The starting design was a 94-residue minibinder that lay with its third and fourth helices against a bacterial XRE family transcriptional regulator. All structures and binding effects described here were computed, not measured.

Target: MAVSYRKLWKLLIDKDMKKKDLRLSSRISTNALAKLGKNERVTTDVIDKICCALNCDVGDIMEIVDEEQNNTVQGGAVDEHRPS

Starting design: SMSLSEVMEDVERILERLGLREESRRVVSLLREVIERLAEHAGEENEEVDSLVEFLYFAHEKMVEFSEEGDISAVKRVVEAMERTSRKIREILA

This is the structural model for those sequences.
């Protein structure tokens, strides 16, 4: 299972915010922001700061996705042999 | 490293490819106005305008990503955000 922050970027778009605005309002580091952009894991402290700044809950900014779903563009014979 | 004119052209290409012709016409028209106003105000410092232009670049980046993922509804949300931002720049640089 992997983490995705697609919901975060959609939320920023809806709020007319760019990444710099998020960083300044939440006071997270540039390193934490870079990890979010790469769908890498961050601490719950980072998540807490973002949710406080955006007045939202964890589920509004992140979701857990299937690693196979992250690789659907590549497709694979293994997926074909496991139809369900 | 893309200019705003190149962003506008790419936005048009993406939206037309996705069949979003009305959205394309609206946002491209606004972006063209922004580009003209920025040229007319070249050399003037305006931190608020600079921040809004930076948002247009961020929004374009997300449009590219969402379009590559096939997320048409997200692309439409980006169009609306670019329109709002472009109207703000136009108002400031009236």
């Amino acid at each position: 299972m992997a983490v995705s922050y697609r919901k975060l970027w959609k939320l920023l778009i809806d709020k007319d915010m760019k990444k710099k605005d998020l960083r300044l309002s939440s006071r997270i580091s540039t390193n934490a922001l870079a990890k979010l952009g790469k769908n890498e894991r961050v601490t719950t402290d980072v998540i807490d700061k973002i949710c406080c700044a955006l007045n939202c809950d964890v589920g509004d900014i992140m979701e857990i996705v299937d690693e196979e779903q992250n690789n659907t563009v590549q497709g694979g014979a293994v997926d074909e042999h496991r139809p369900s | 490293s893309m200019s705003l004119s190149e962003v506008m052209e790419d936005v048009e290409r993406i939206l037309e490819r996705l069949g979003l012709r009305e959205e394309s016409r609206r946002v491209v028209s606004l972006l063209r106005e922004v580009i003209e106003r920025l040229a007319e105000h070249a050399g003037e410092e305006n931190e608020e305008v600079d921040s809004l232009v930076e948002f247009l670049y961020f929004a374009h980046e997300k449009m590219v990503e969402f379009s590559e993922e096939g997320d048409i509804s997200a692309v439409k949300r980006v169009v609306e955000a670019m329109e709002r931002t472009s109207r703000k720049i136009r108002e400031i640089l009236a």

The binder's Phe55, Phe58, Lys62 and Val78 gathered around target Ile13, with charged residues pairing up on either side. Each mutant was compared with the parent, the best design so far, and all substitutions were in the binder.

I'd call p.Lys62Glu with p.Glu69Pro a heavy loser for predicted binding. In helix 3, Lys62 had leaned on target Trp9 and Ile13, and Glu69 had formed a salt bridge with target Arg6. The mutant had no reliable placement. Proline removed that pairing and may have distorted the helix, outweighing any relief of repulsion between Lys62 and target Lys19.

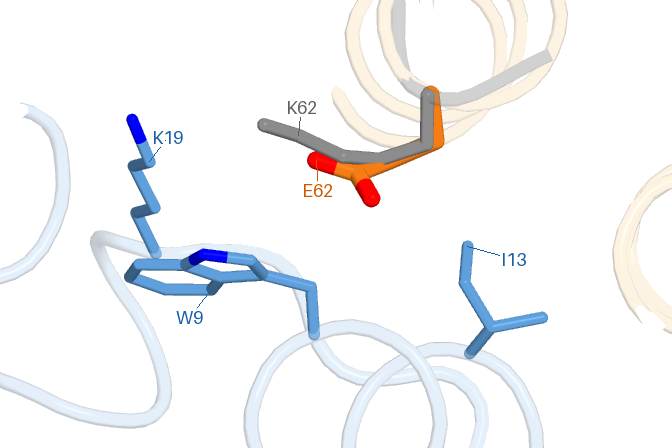
p.Lys62Glu on the parent's pose near target Trp9, Ile13 and Lys19, with the old side chain gray, the new orange and target residues blue. Each close-up shows one of several predicted models, with close polar atoms joined by dashes; the text counts only contacts that most of the models share.

Versus the parent, the p.Ala59Thr and p.Lys62Arg mutant was predicted to bind far more weakly. Ala59, in helix 3, had only grazed target Ile13. Both replacements were bulkier, so crowding there could explain the uncertain docking.

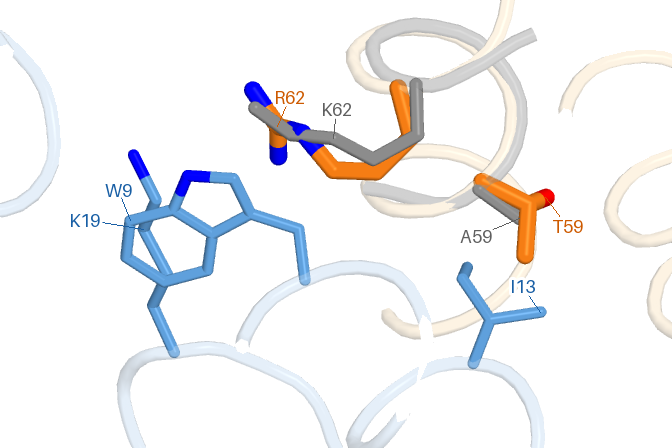
p.Lys62Arg and p.Ala59Thr near target Trp9, Ile13 and Lys19.

For p.Glu54Lys, the computed verdict was a severely impaired binder. Glu54, in helix 3, had rested against target Lys18. Reversing its charge probably introduced repulsion, and no dependable complex emerged.

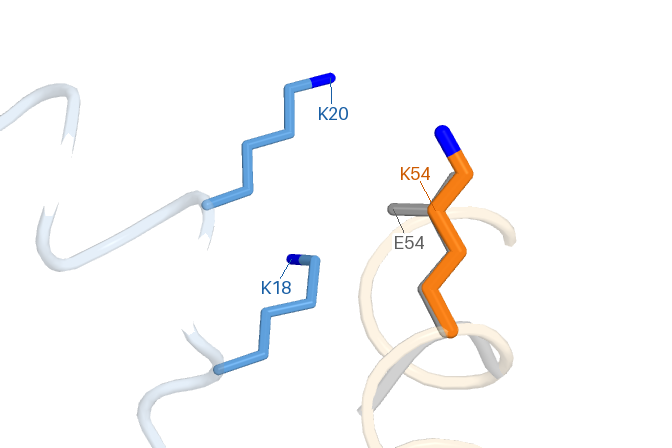
p.Glu54Lys on the parent's pose near target Lys18 and Lys20.

I'd call p.Phe58Glu with p.Phe66Tyr a major loss for modelled binding. Along helix 3, Phe58 had covered target Leu12, Ile13, Lys18 and Lys19, while Phe66 met target Lys10. Charge in a greasy patch or the added hydroxyl could have unsettled the pose.

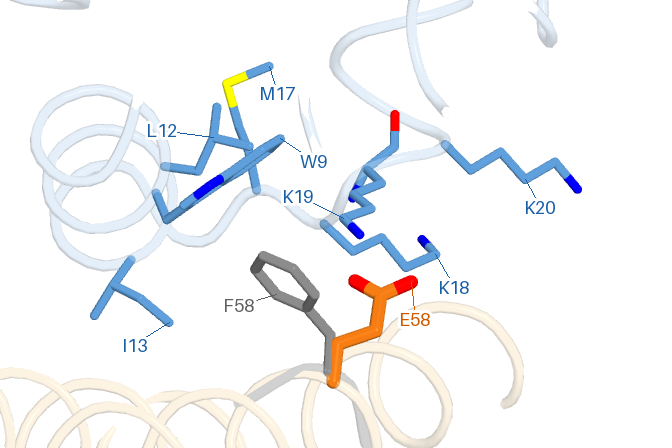
p.Phe58Glu on the parent's pose near target Leu12, Ile13, Lys18 and Lys19.

Against the parent, the p.Leu52Lys and p.Glu54Asp mutant was predicted to be the stronger binder. Position 52, in helix 3, made no lasting target contact either way, and Asp54 kept both the negative charge and the contact with target Lys18. Elsewhere, binder Lys88 gained a salt bridge to target Asp16. Neither substitution could be credited alone, and both were carried forward.

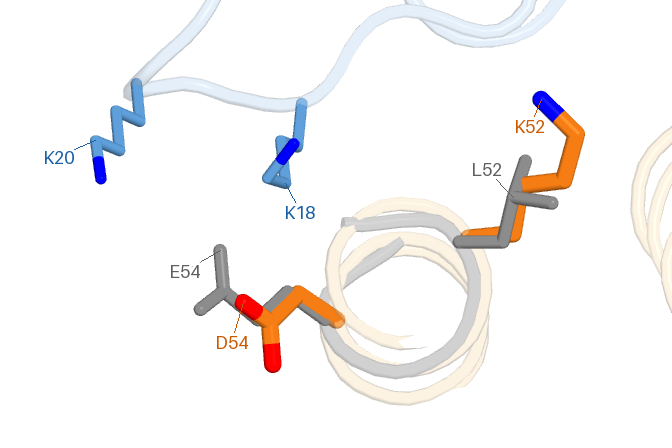
p.Glu54Asp and p.Leu52Lys, with target Lys18 and Lys20.

On p.Phe55Met with p.Phe66Met, the predicted verdict was greatly impaired binding. Phe55, in helix 3, had spanned target Ile13, Asp16, Met17 and Lys18, and Phe66 had lain against target Lys10. Flexible methionines presumably replaced the flat rings poorly, leaving the placement uncertain.

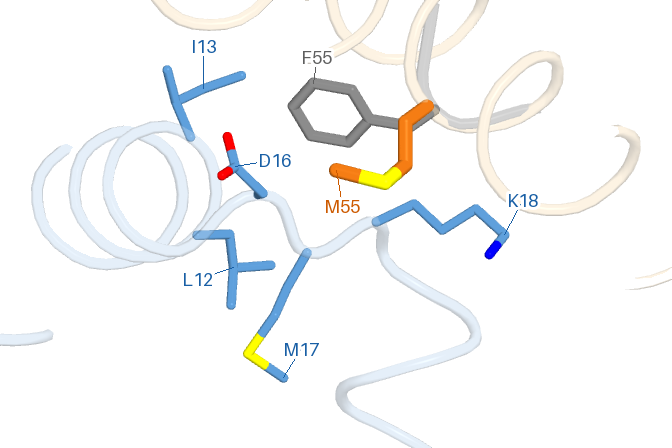
p.Phe55Met on the parent's pose near target Ile13, Asp16, Met17 and Lys18.

I'd rate p.Phe55Leu with p.Phe66Ile a clear loser, far behind in predicted binding. Branched side chains at the same positions also gave no trustworthy pose, suggesting that hydrophobicity alone was insufficient at one or both.

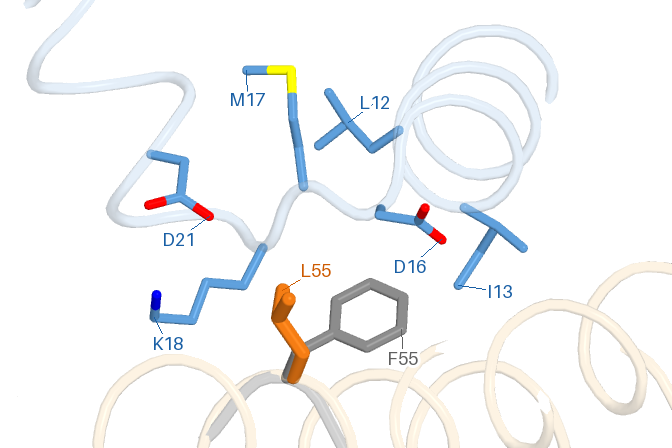
p.Phe55Leu on the parent's pose near target Ile13, Asp16, Met17 and Lys18.

Relative to the parent, p.Asp71Arg was expected to bind much more weakly. Asp71, in the loop between helices 3 and 4, had formed a salt bridge with target Lys10. Arginine likely turned attraction into repulsion, and the docking became unreliable.

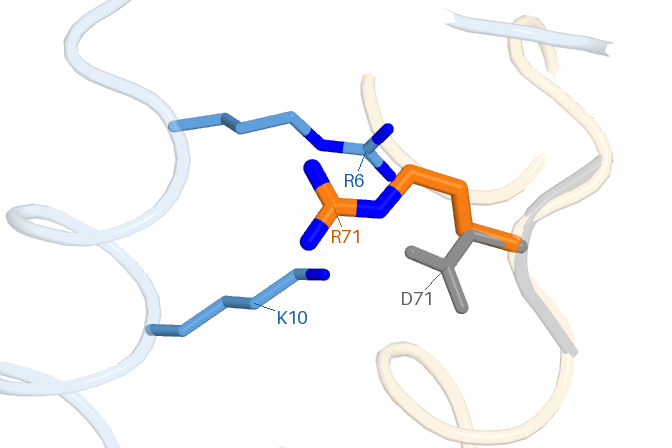
p.Asp71Arg on the parent's pose near target Arg6 and Lys10.

For p.Phe66Leu, the modelled verdict was a badly impaired binder. This single change left no convincing complex. A lysine's hydrocarbon stem can lie along an aromatic face, and leucine probably could not support target Lys10 that way.

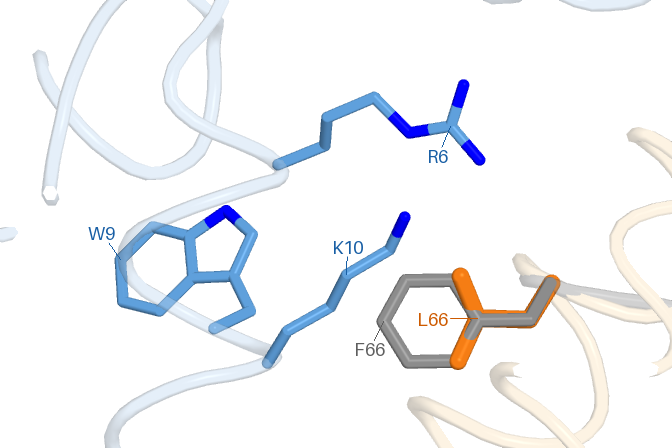
p.Phe66Leu on the parent's pose near target Arg6, Trp9 and Lys10.

I'd call p.Phe55Asn with p.Glu69Lys a large setback for predicted binding. Asparagine removed the ring beside target Ile13, while lysine replaced the acidic partner of target Arg6 with a like charge. Either might explain the unresolved pose.

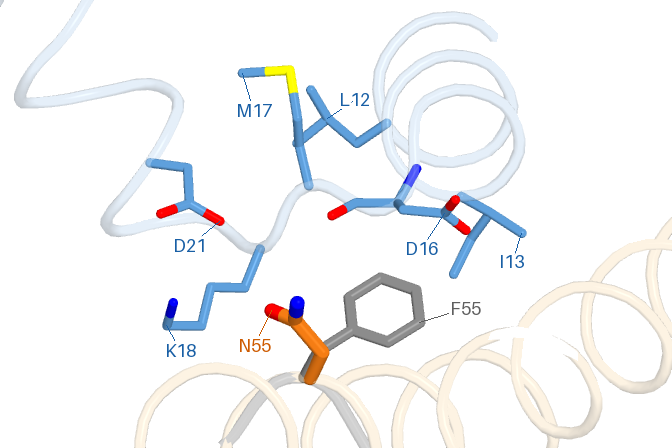
p.Phe55Asn on the parent's pose near target Ile13, Asp16, Met17 and Lys18.

Versus the parent, the p.Phe58Ile and p.Ala81Asp mutant was modelled as a far weaker binder. Phe58 and, from helix 4, Ala81 had both touched target Ile13. Shrinking one and charging the other plausibly spoiled its nonpolar surroundings, and no firm placement was found.

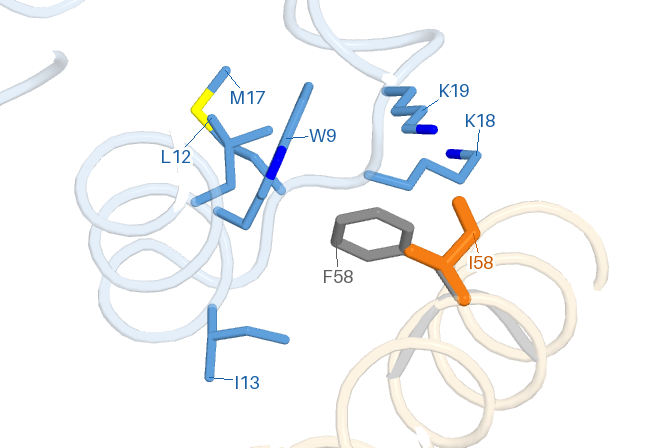
p.Phe58Ile on the parent's pose near target Leu12, Ile13, Met17, Lys18 and Lys19.

On p.Arg77Phe with p.Arg84Lys, the computed verdict was sharply impaired binding. These helix 4 arginines had formed salt bridges with target Asp14 and Asp16, respectively. Phenylalanine could not pair with an acid, which may have contributed to the doubtful docking.

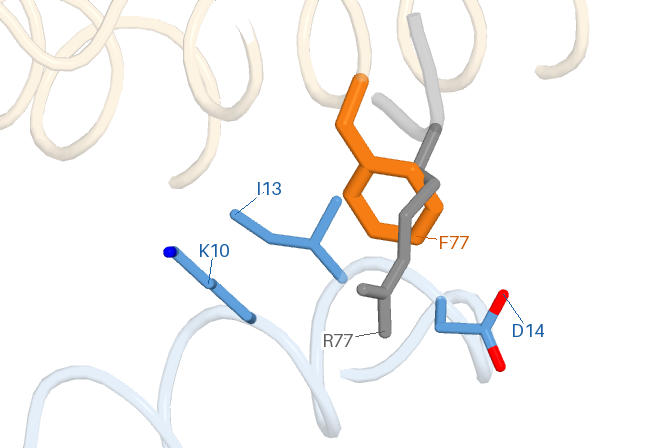
p.Arg77Phe near target Lys10, Ile13 and Asp14.

I'd call p.Arg84Lys alone a heavy loser for predicted binding. Lysine kept the salt bridge to target Asp16 but lost the hydrogen bond to the backbone of target Ile13. Charge was apparently not enough, since arginine's broad guanidinium group could serve both partners at once.

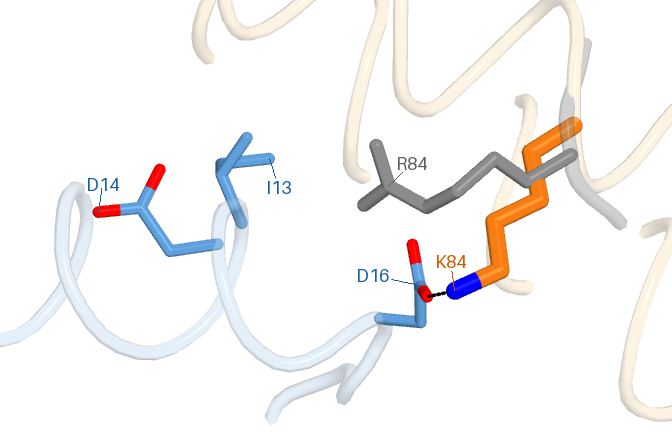
p.Arg84Lys near target Ile13, Asp14 and Asp16.

Compared with the parent, the p.Phe55Gln and p.Arg84Tyr mutant was expected to be much the weaker binder. It gave up both the ring and the arginine that had contacted target Ile13 and Asp16, a likely reason that it found no settled position.

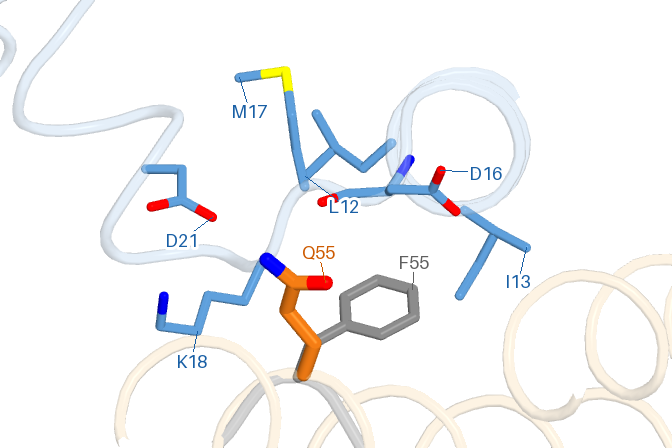
p.Phe55Gln on the parent's pose near target Ile13, Asp16, Met17 and Lys18.

For p.Phe66Val, the predicted verdict was a greatly impaired binder, with no credible pose. Valine was probably too short to cover target Lys10, and its branching suits helices poorly.

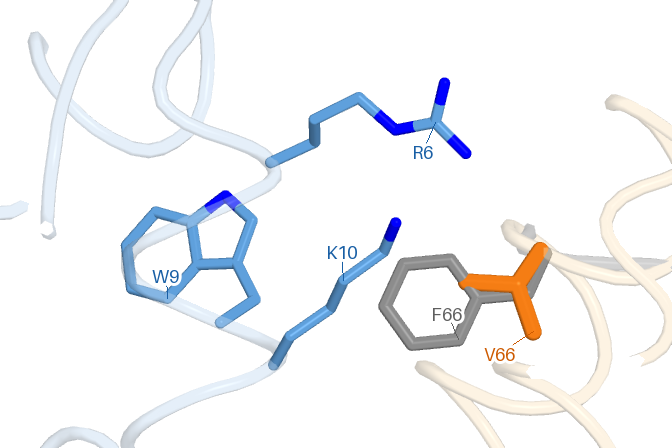
p.Phe66Val on the parent's pose near target Arg6, Trp9 and Lys10.

I'd call p.Ile35Glu a winner for predicted binding. Position 35, in helix 2, had no persistent target contact before or after. However, binder Ala74 now touched target Lys10, and Arg84 added a hydrogen bond to the backbone of target Asp14. The contacts did not explain how the distant change did this. The mutant became the parent.

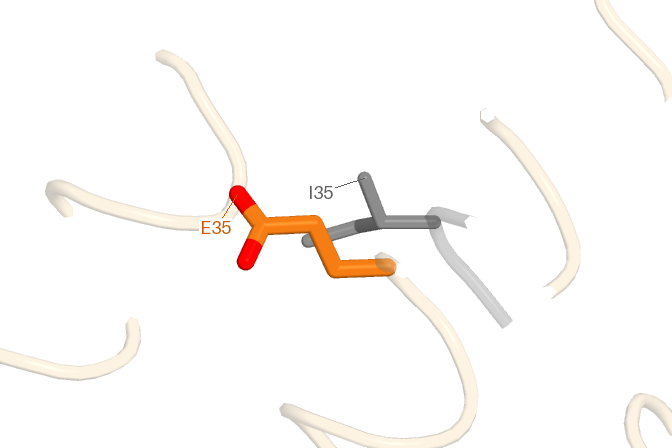
p.Ile35Glu, with no target residue close enough to be drawn.

Versus this parent, p.Phe66Tyr was predicted to bind far more weakly. Tyrosine still lay against target Lys10, but binder Ala74 and Arg77 lost contact with that residue. The hydroxyl may have displaced the lysine, at a cost not repaid by separating it from the like-charged Arg77.

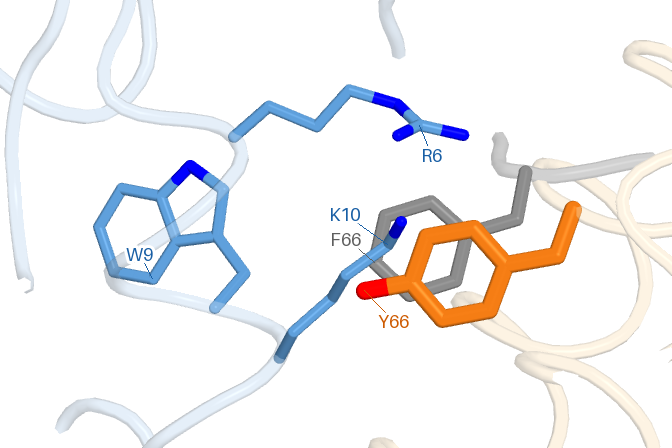
p.Phe66Tyr near target Arg6, Trp9 and Lys10.

The best design therefore carried p.Ile35Glu, p.Leu52Lys and p.Glu54Asp. It was predicted to bind far better than the start, with a confidently modelled interface.

Final design: SMSLSEVMEDVERILERLGLREESRRVVSLLREVEERLAEHAGEENEEVDSKVDFLYFAHEKMVEFSEEGDISAVKRVVEAMERTSRKIREILA

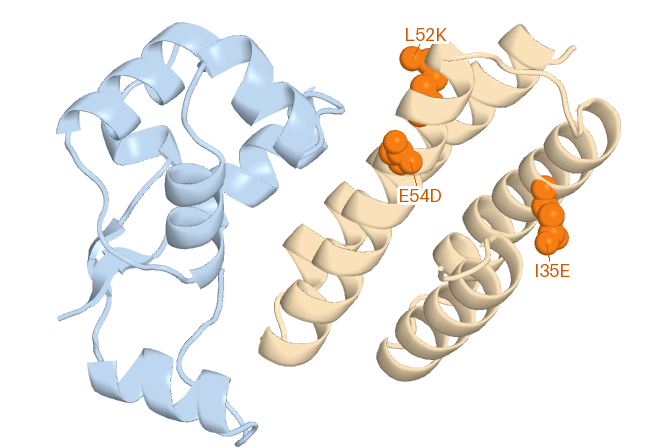
The final complex, with the target pale blue, the binder pale orange and side chains differing from the start as orange spheres.

For this target, the predictions favored a nonpolar cover over Ile13, built from binder Phe55, Phe58, Val78, Ala81 and the stem of Lys62, although none of these was changed alone. Against target Lys10 they favored phenylalanine specifically at binder position 66, where leucine, valine and tyrosine each fared far worse.

Around that core, the predictions favored complementary charges. Binder Asp54, Glu69 and Asp71 faced target Lys18, Arg6 and Lys10, while binder Arg77 paired with target Asp14, and Arg84 and Lys88 with target Asp16. Position 84 appeared to need arginine for its backbone hydrogen bonding. The changes to avoid were positive charge at 54 or 71, loss of the phenylalanine rings, and seemingly conservative swaps that kept a charge or a ring while disturbing the contacts around it.